# Reading a minibinder's interface with a Runella recombinase

The binder covers a largely helical surface on a recombinase family protein from Runella. Leucines, an isoleucine and a phenylalanine supply nonpolar patches, with polar and charged side chains among them and on neighboring loops. A 68-residue minibinder lays two helices against this surface.

Target sequence: MRIVGFTREISEPFEKSAIQAITDEIVIGGSGDLEKTVESLQAGDSLVIYKLFRLGNHLSIINRNVRLVIDKGIILKSLTEGIDSSTPDGKRQIELITHLALQTTEESVRSLTQGRKAAVEKGVKLGPQKGTLYKFQDIAEQVYQMYLTKQHTMEEIRTHFGIGSRGTVYKIIKLFENPPGDGG

Starting binder sequence: MKEEKEKELELLLKILDMLIYGFKEIFEEFKKNPDNPKARKEAKKNMKFLIKEMIRALKKIKEVIEEE

In silico complex, binder last:
């Protein structure tokens, strides 16, 4: 089982030594180096960082990178927050981060498009709808949260929300995985 | 307040602290790059997004306190 540390070129005092107390394998770099590191890791491996802000500059980007790590079965440990994704407390904190990030991203997408319908139409078209209670705009966060549990197939998610195709579910997921900037 | 809700509030406060500290770090980087308009624009964009995220965290904290 590999344990790999990741940090940025600009780091806090003692950040590297805190990671070195856990592992000698430390990658220093940017977003591309993080992606390469995650690609090289396997389920059961660990990624150790000093703080969550080494994964991005705001919560939505941080959450996206947290999801990439955890969805691959990699254990994430973030030292200053005391997060360990293998523990119930770590999982709960990550779920809260995800919830806040999704709400912020959904609001930003709606604002950017100025379309009271735009987030739904941009990435998602419904096939036959099974009820009027589920609009893409109203359910997109819930779809993404269900996807993030990794306890459900795309077909299970599709059926649960009454969505016409798995491609539509995928488009909703990609909208949240690639959050827009604030200004658009 | 139940123990579960108290734990949730503790986690939300840690998240808020994290966001505030992250904002301060980005603002320091913004100030250190007076001659790099691309970097300053990116920092400002990130700070704006962080403000929205802090507002969402505060709203969740308020919700938890009011749930009794």
């Amino acid at each position: 089982m590999r344990i790999v540390g990741f940090t940025r070129e600009i780091s806090e005092p003692f950040e590297k030594s805190a990671i070195q107390a856990i592992t000698d394998e430390i990658v220093i770099g940017g977003s591309g180096d993080l992606e390469k590191t995650v690609e090289s890791l396997q389920a059961g491996d660990s990624l150790v960082i000093y703080k969550l802000f080494r994964l991005g500059n705001h919560l939505s980007i941080i959450n996206r990178n947290v999801r990439l790590v955890i969805d691959k079965g990699i254990i994430l440990k973030s030292l200053t927050e005391g997060i360990d994704s293998s523990t119930p407390d770590g999982k709960r904190q990550i779920e809260l981060i995800t919830h806040l990030a999704l709400q912020t991203t959904e609001e930003s997408v709606r604002s950017l498009t100025q379309g009271r319908k735009a987030a739904v139409e941009k990435g998602v078209k419904l096939g036959p709808q099974k009820g009027t209670l589920y609009k893409f705009q109203d359910i997109a966060e819930q779809v993404y949260q269900m996807y993030l549990t990794k306890q459900h197939t795309m077909e299970e998610i599709r059926t649960h929300f009454g969505i016409g195709s798995r491609g539509t579910v995928y488009k909703i997921i990609k909208l949240f995985e690639n959050p827009p900037g604030d200004g658009g | 307040m139940k123990e579960e809700k108290e734990k949730e509030l503790e986690l939300l406060l840690k998240i808020l602290d994290m966001l505030i500290y992250g904002f301060k770090e980005i603002f320091e980087e913004f100030k250190k790059n007076p001659d790099n308009p691309k970097a300053r624009k990116e920092a400002k964009k990130n700070m704006k997004f962080l403000i929205k995220e802090m507002i969402r965290a505060l709203k969740k904290i308020k919700e938890v306190i009011e749930e009794e």

All structures here are computed, so read every effect on binding as a prediction rather than a measurement. Each design makes one or more replacements in the baseline, the best binder up to that point. Replaced residues always belong to the binder.

## G22→V + E25→Q

Problem: In helix 1, G22 grazes target F53, while E25 forms salt bridges with target K51 and R54 near the like-charged E12. What follows from valine and glutamine here?

Solution: Computed binding goes down sharply, and the baseline stands. The model finds no reliable placement for the binder. Valine may crowd the interface and glutamine gives up the salt bridges, but this design cannot separate the two effects.

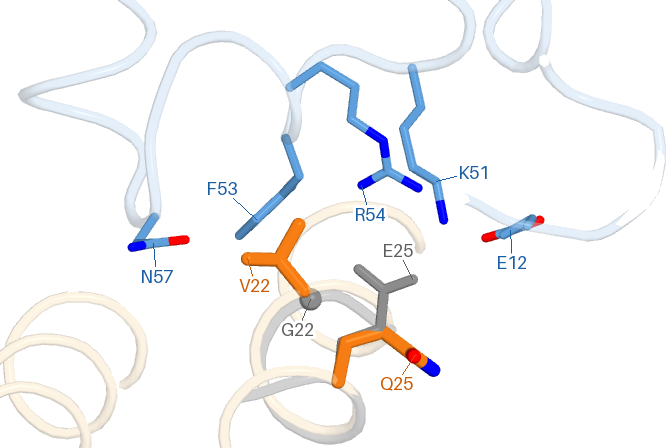
G22→V + E25→Q is overlaid on the baseline pose near target E12, K51, F53 and R54, with old side chains gray, new ones orange and target residues blue. These views use one predicted model apiece and draw its polar contacts as dashes; the text counts only contacts that most of the models share.

## F49→Q

Problem: F49, in helix 2, lies against target H58, S60, T104, G181 and D182. How does glutamine compare?

Solution: This design is predicted to bind more tightly and becomes the baseline. Q49 touches only target H58. Binder R56 gains a hydrogen bond to the backbone of target L100, while the bridge from binder E25 to target R54 lapses. These mostly polar surroundings may suit an amide better than an aromatic ring.

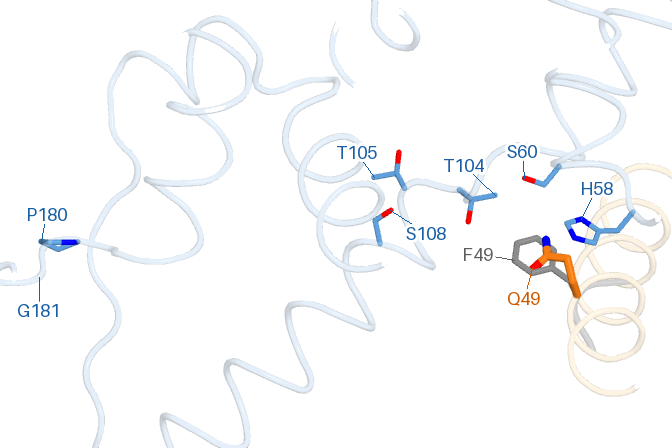
F49→Q is shown with target H58, S60, T104 and G181.

## K14→I + M18→A

Problem: In helix 1, K14 brushes target E81 and Q93, and M18 rests on target L52, F53 and E81. What do isoleucine and alanine do together?

Solution: Computed binding goes up, and both replacements join the baseline. I14 and A18 each contact target E81. Binder E25 regains its bridge to target R54, and binder K60 reaches target L100. Less bulk at 18 may let the helix settle, or isoleucine may pack better than lysine; neither replacement can claim the credit alone.

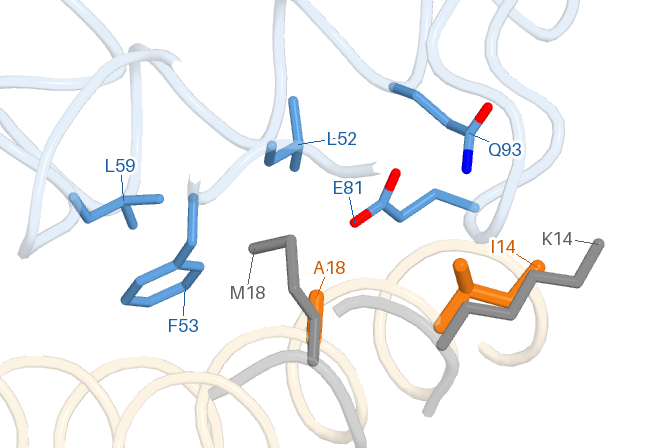
K14→I + M18→A is shown with target L52, F53, E81 and Q93.

## E53→Y

Problem: E53, in helix 2, nestles against target H58, L59 and T104 and hydrogen-bonds to the backbone of L59 and S60. What happens with tyrosine?

Solution: The replacement is predicted to diminish binding greatly and is discarded. No dependable complex emerges. A carboxylate can accept hydrogen bonds from neighboring backbone NH groups, an arrangement that a bulky phenol probably cannot reproduce.

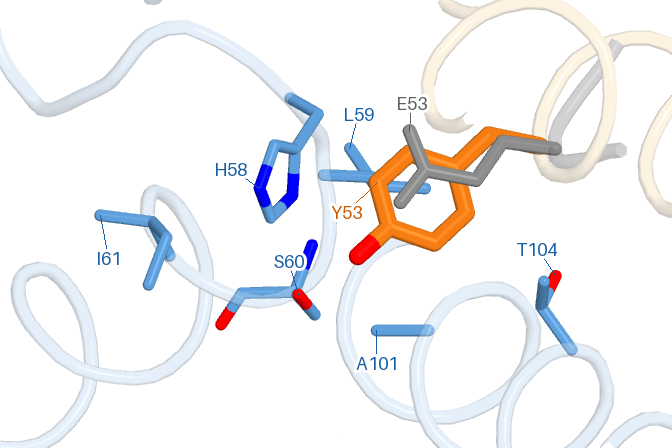
E53→Y is overlaid on the baseline pose beside target H58, L59, S60 and T104.

## G22→A

Problem: Binder G22 makes only glancing contact with target F53. What does adding a methyl group do?

Solution: The design is predicted to bind far more weakly, so glycine stays. The binder shifts, leaving A22 just within reach of target N57. Binder L12 and I15 move onto target L100, while binder K7 and L11 lose their packing against target D89 and R92, respectively. Glycine probably allows a close approach that any larger residue obstructs, which also fits the valine design.

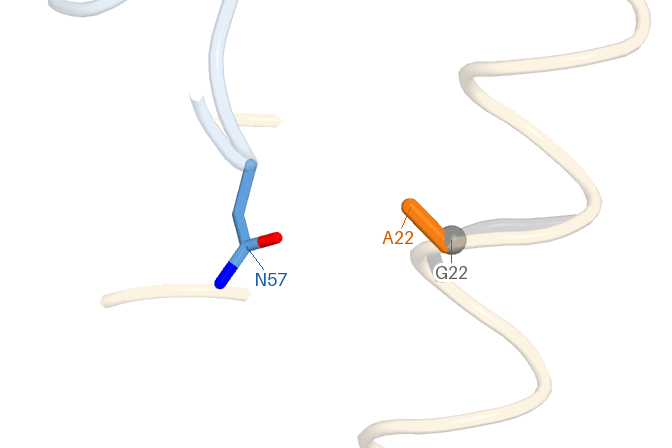
G22→A is shown near target N57, with the old binder overlaid on the new pose.

## L19→M + E25→F

Problem: In helix 1, L19 sits on target F53 and L59, and E25 pairs with target K51 and R54, close to E12. How do methionine and phenylalanine fare?

Solution: Computed binding goes down steeply, and neither is kept. The binder's position becomes uncertain. Phenylalanine removes the attraction to the basic pair, and methionine may fit the nonpolar patch less snugly; either could be responsible.

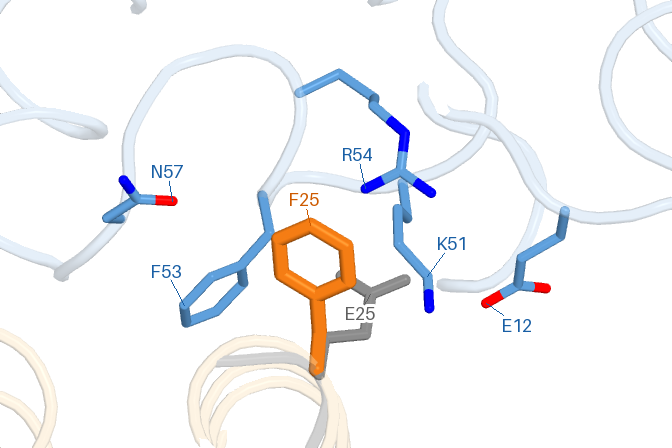
E25→F is overlaid on the baseline pose among target E12, K51, F53, R54 and N57.

## E29→I

Problem: E29, further along helix 1, has only a faint contact with target I10. What is the effect of isoleucine?

Solution: Isoleucine is predicted to diminish binding substantially, leaving the baseline unchanged. I29 has no consistent target partner. Binder I26 and N46 lose target N57 and binder A18 loses target E81, although binder R56 gains a hydrogen bond to target T104. The local contacts do not explain so large an effect.

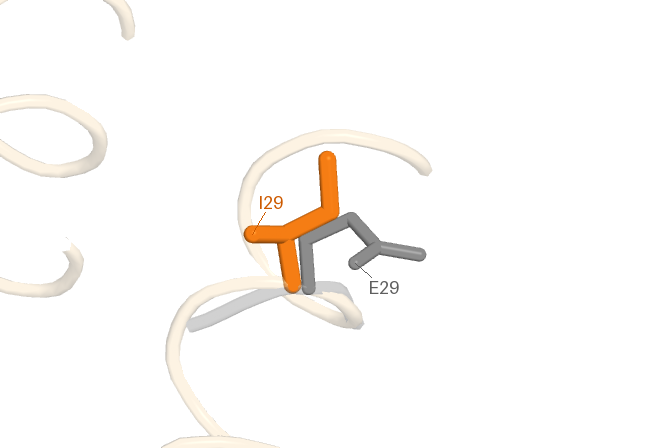
E29→I is shown with the old binder overlaid on the new pose and no target residue near enough to draw.

## K60→F

Problem: K60, in helix 2, leans on target L100. What changes with phenylalanine?

Solution: The replacement is predicted to boost binding and is carried forward. F60 covers both L96 and L100 of the target, while binder L11 gives up its contact with L96. A broad nonpolar ring probably shields these leucines better than a flexible chain with a charged tip.

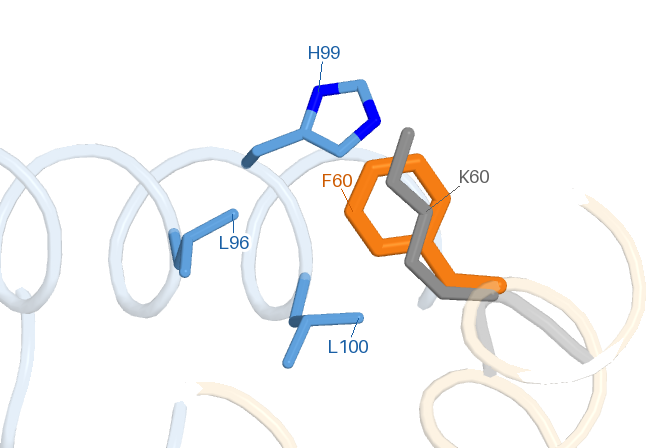
K60→F is shown with target L96, H99 and L100.

## L11→R

Problem: L11, in helix 1, lies along target R92 and Q93, with D89 nearby. How does arginine behave here?

Solution: Computed binding goes down heavily, and leucine remains. The model cannot settle on a bound arrangement. Leucine likely packs against the hydrocarbon portions of these polar side chains, whereas arginine brings a charge that is costly to bury, right beside target R92.

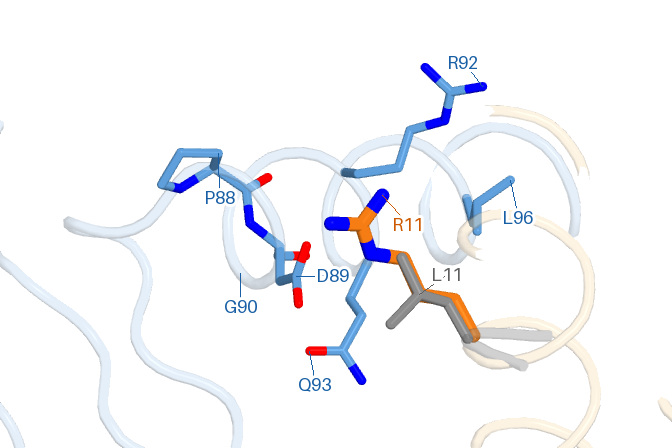
L11→R is overlaid on the baseline pose near target D89, R92, Q93 and L96.

## E53→Q

Problem: Binder E53 contacts target H58, L59 and T104 and bonds to the L59 and S60 backbone. What does a neutral residue of similar shape do?

Solution: With glutamine, the binder is predicted to bind much more weakly, so the baseline holds. No trustworthy pose results. Size alone is apparently insufficient: the amide loses the charge and exchanges an accepting oxygen for a donor, which likely suits the backbone NH groups poorly.

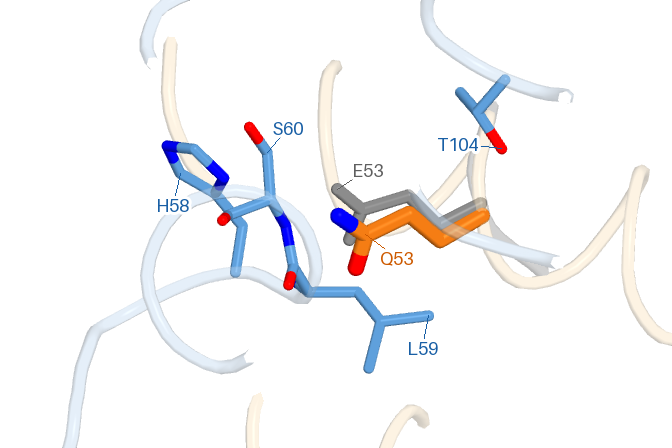
E53→Q is overlaid on the baseline pose beside target H58, L59, S60 and T104.

## E53→Q + R56→V

Problem: Alongside E53 and its bonds to the target backbone, binder R56 rests on target L100 and Q103 and forms a salt bridge with E107. What if glutamine at 53 comes with valine at 56?

Solution: Computed binding again goes down a long way, and the pair is set aside. The binder adopts a shifted pose. Q53 hydrogen-bonds to target H58 and the L59 backbone, but no longer to S60. V56 still touches target L100 and Q103 but cannot bridge to E107, and binder I15 leaves target L96 and I97. Since E53→Q alone is already predicted to be very costly, valine's share is unclear.

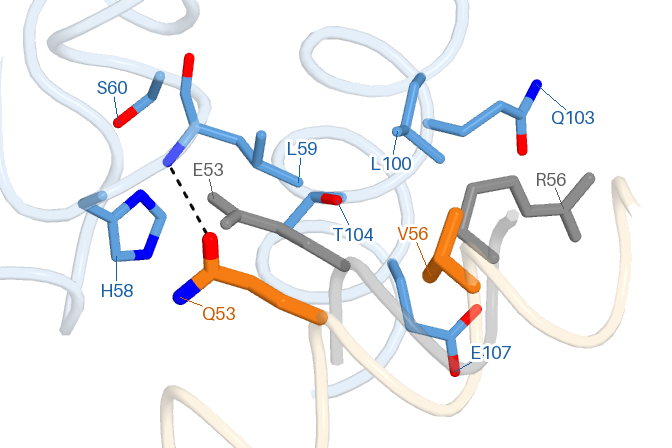
E53→Q + R56→V is shown with target H58, L59, S60, L100, Q103 and E107.

## E53→F

Problem: Binder E53 combines hydrogen bonds to the target backbone with packing against target H58, L59 and T104. What comes of phenylalanine?

Solution: The ring is predicted to diminish binding severely, and glutamate is retained. The complex has no well-defined geometry. Phenylalanine offers packing surface but no oxygen, presumably leaving the target's backbone donors unsatisfied.

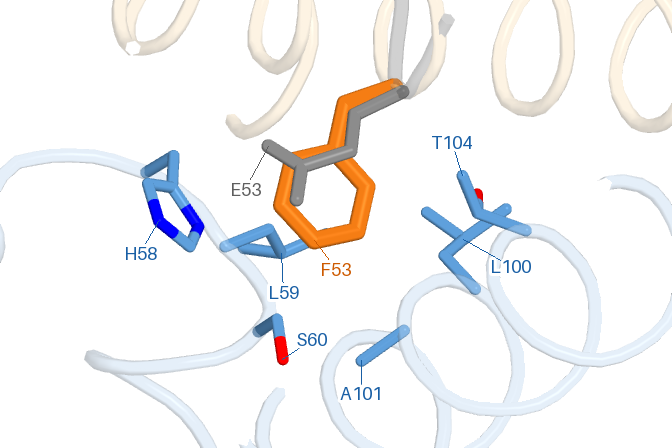
E53→F is overlaid on the baseline pose near target H58, L59, S60 and T104.

## L11→E

Problem: Binder L11 rests against target R92 and Q93. What happens when an acid takes its place?

Solution: This design is predicted to bind far more weakly and is not kept. It yields no reliable pose, despite the possibility of pairing with target R92. With both charges faring badly, the position seems to call for nonpolar packing.

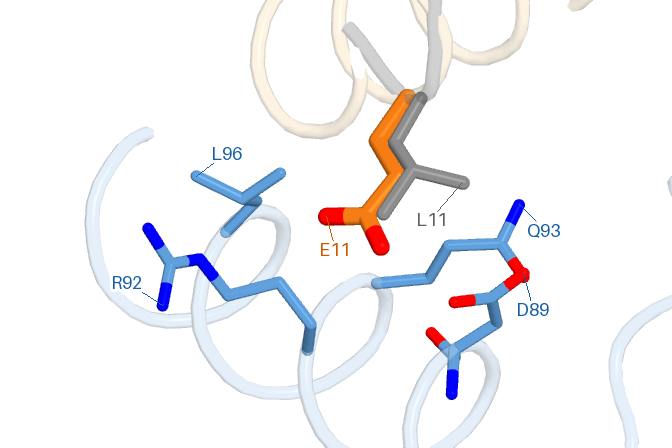
L11→E is overlaid on the baseline pose near target D89, R92, Q93 and L96.

## L12→Y

Problem: L12, in helix 1, meets target L96. How does tyrosine compare?

Solution: Computed binding goes down, and the baseline keeps leucine. Y12 still touches target L96, but binder F60 loses that contact and gains target Q103. Binder K7 also stops packing against target D89. The two rings may compete for space over L96.

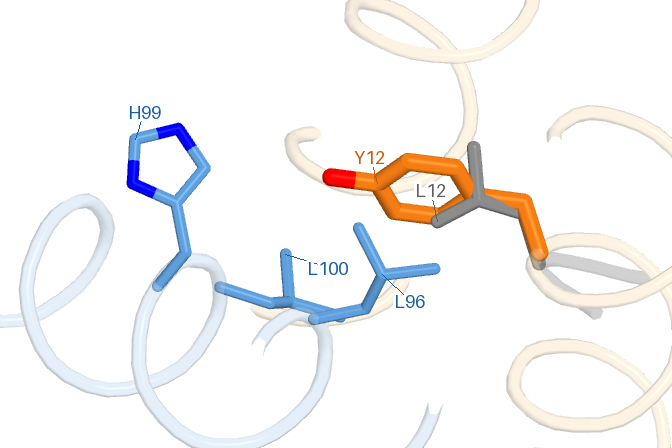
L12→Y is shown with target L96, H99 and L100.

## A18→L

Problem: Binder A18 touches target E81, at a position where methionine previously also reached target L52 and F53. What does leucine do?

Solution: Leucine is predicted to diminish binding drastically, so alanine stays. No convincing bound pose is found. The earlier methionine is flexible and unbranched, whereas leucine's forked side chain may be too awkward for this space.

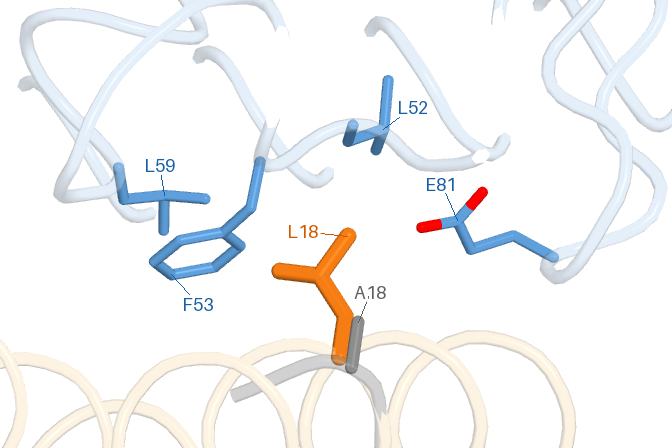
A18→L is shown with target L52, F53, L59 and E81.

## E53→I

Problem: Binder E53 lies among target H58, L59 and T104, bonded to the L59 and S60 backbone. How does a compact, nonpolar isoleucine fare?

Solution: The design is predicted to bind much more weakly, and the baseline is unchanged. Its placement on the target is unresolved. Aromatic, amide and aliphatic replacements all lack the carboxylate, which is probably what this site needs.

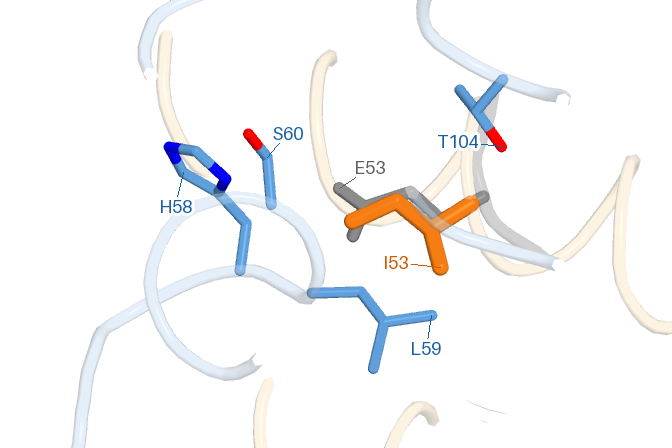
E53→I is overlaid on the baseline pose beside target H58, L59, S60 and T104.

## L19→F

Problem: Binder L19 fits against target F53 and L59. What is the result of putting phenylalanine on this nonpolar patch?

Solution: Computed binding goes down dramatically, so leucine is kept. The model gives no secure pose. Both residues are hydrophobic, which suggests that shape matters here and that the rigid ring fits poorly between the two proteins.

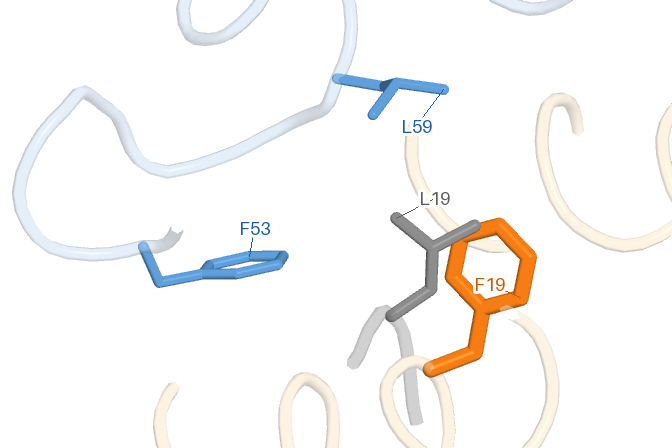
L19→F is overlaid on the baseline pose against target F53 and L59.

## The resulting binder

The best design carries K14→I + M18→A + F49→Q + K60→F. It is predicted to bind far more tightly than the starting binder, and its interface is modeled with confidence.

Final binder sequence: MKEEKEKELELLLIILDALIYGFKEIFEEFKKNPDNPKARKEAKKNMKQLIKEMIRALKFIKEVIEEE

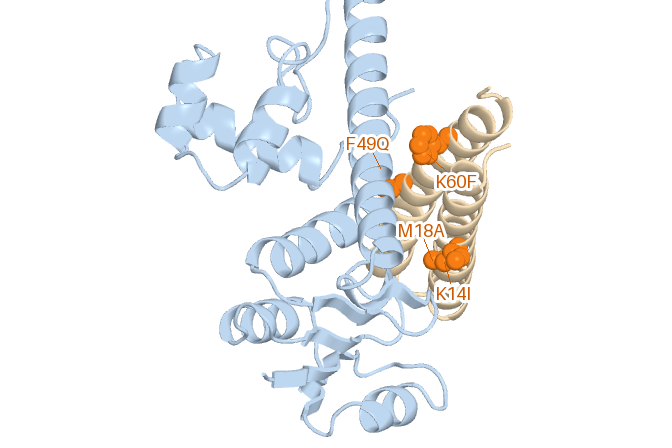
The whole final complex shows the target in pale blue, the binder in pale orange and the side chains that differ from the start as orange spheres.

## What this target asks of a binder

On helix 2, the predictions favor glutamate at binder position 53, bonded to the backbone of target L59 and S60. They also favor glutamine at 49 beside target H58, and phenylalanine at 60 over target L96 and L100.

On helix 1, they favor well-fitted nonpolar residues: L11 against target R92 and Q93, L12 against L96, and L19 against F53 and L59. Glycine is preferred at 22, and I14 with A18 is favored as a pair beside target E81.

Binder E25 and R56 supply salt bridges to target K51 and R54 and to target E107, respectively, though neither is replaced on its own. Binder I15 and L50 add nonpolar packing that remains untested.

The predictions argue against removing the carboxylate at 53, putting a charge at 11, enlarging 22, or introducing the tested rings at 12 and 19. They also disfavor leucine at 18 and, for reasons the contacts leave open, isoleucine at 29.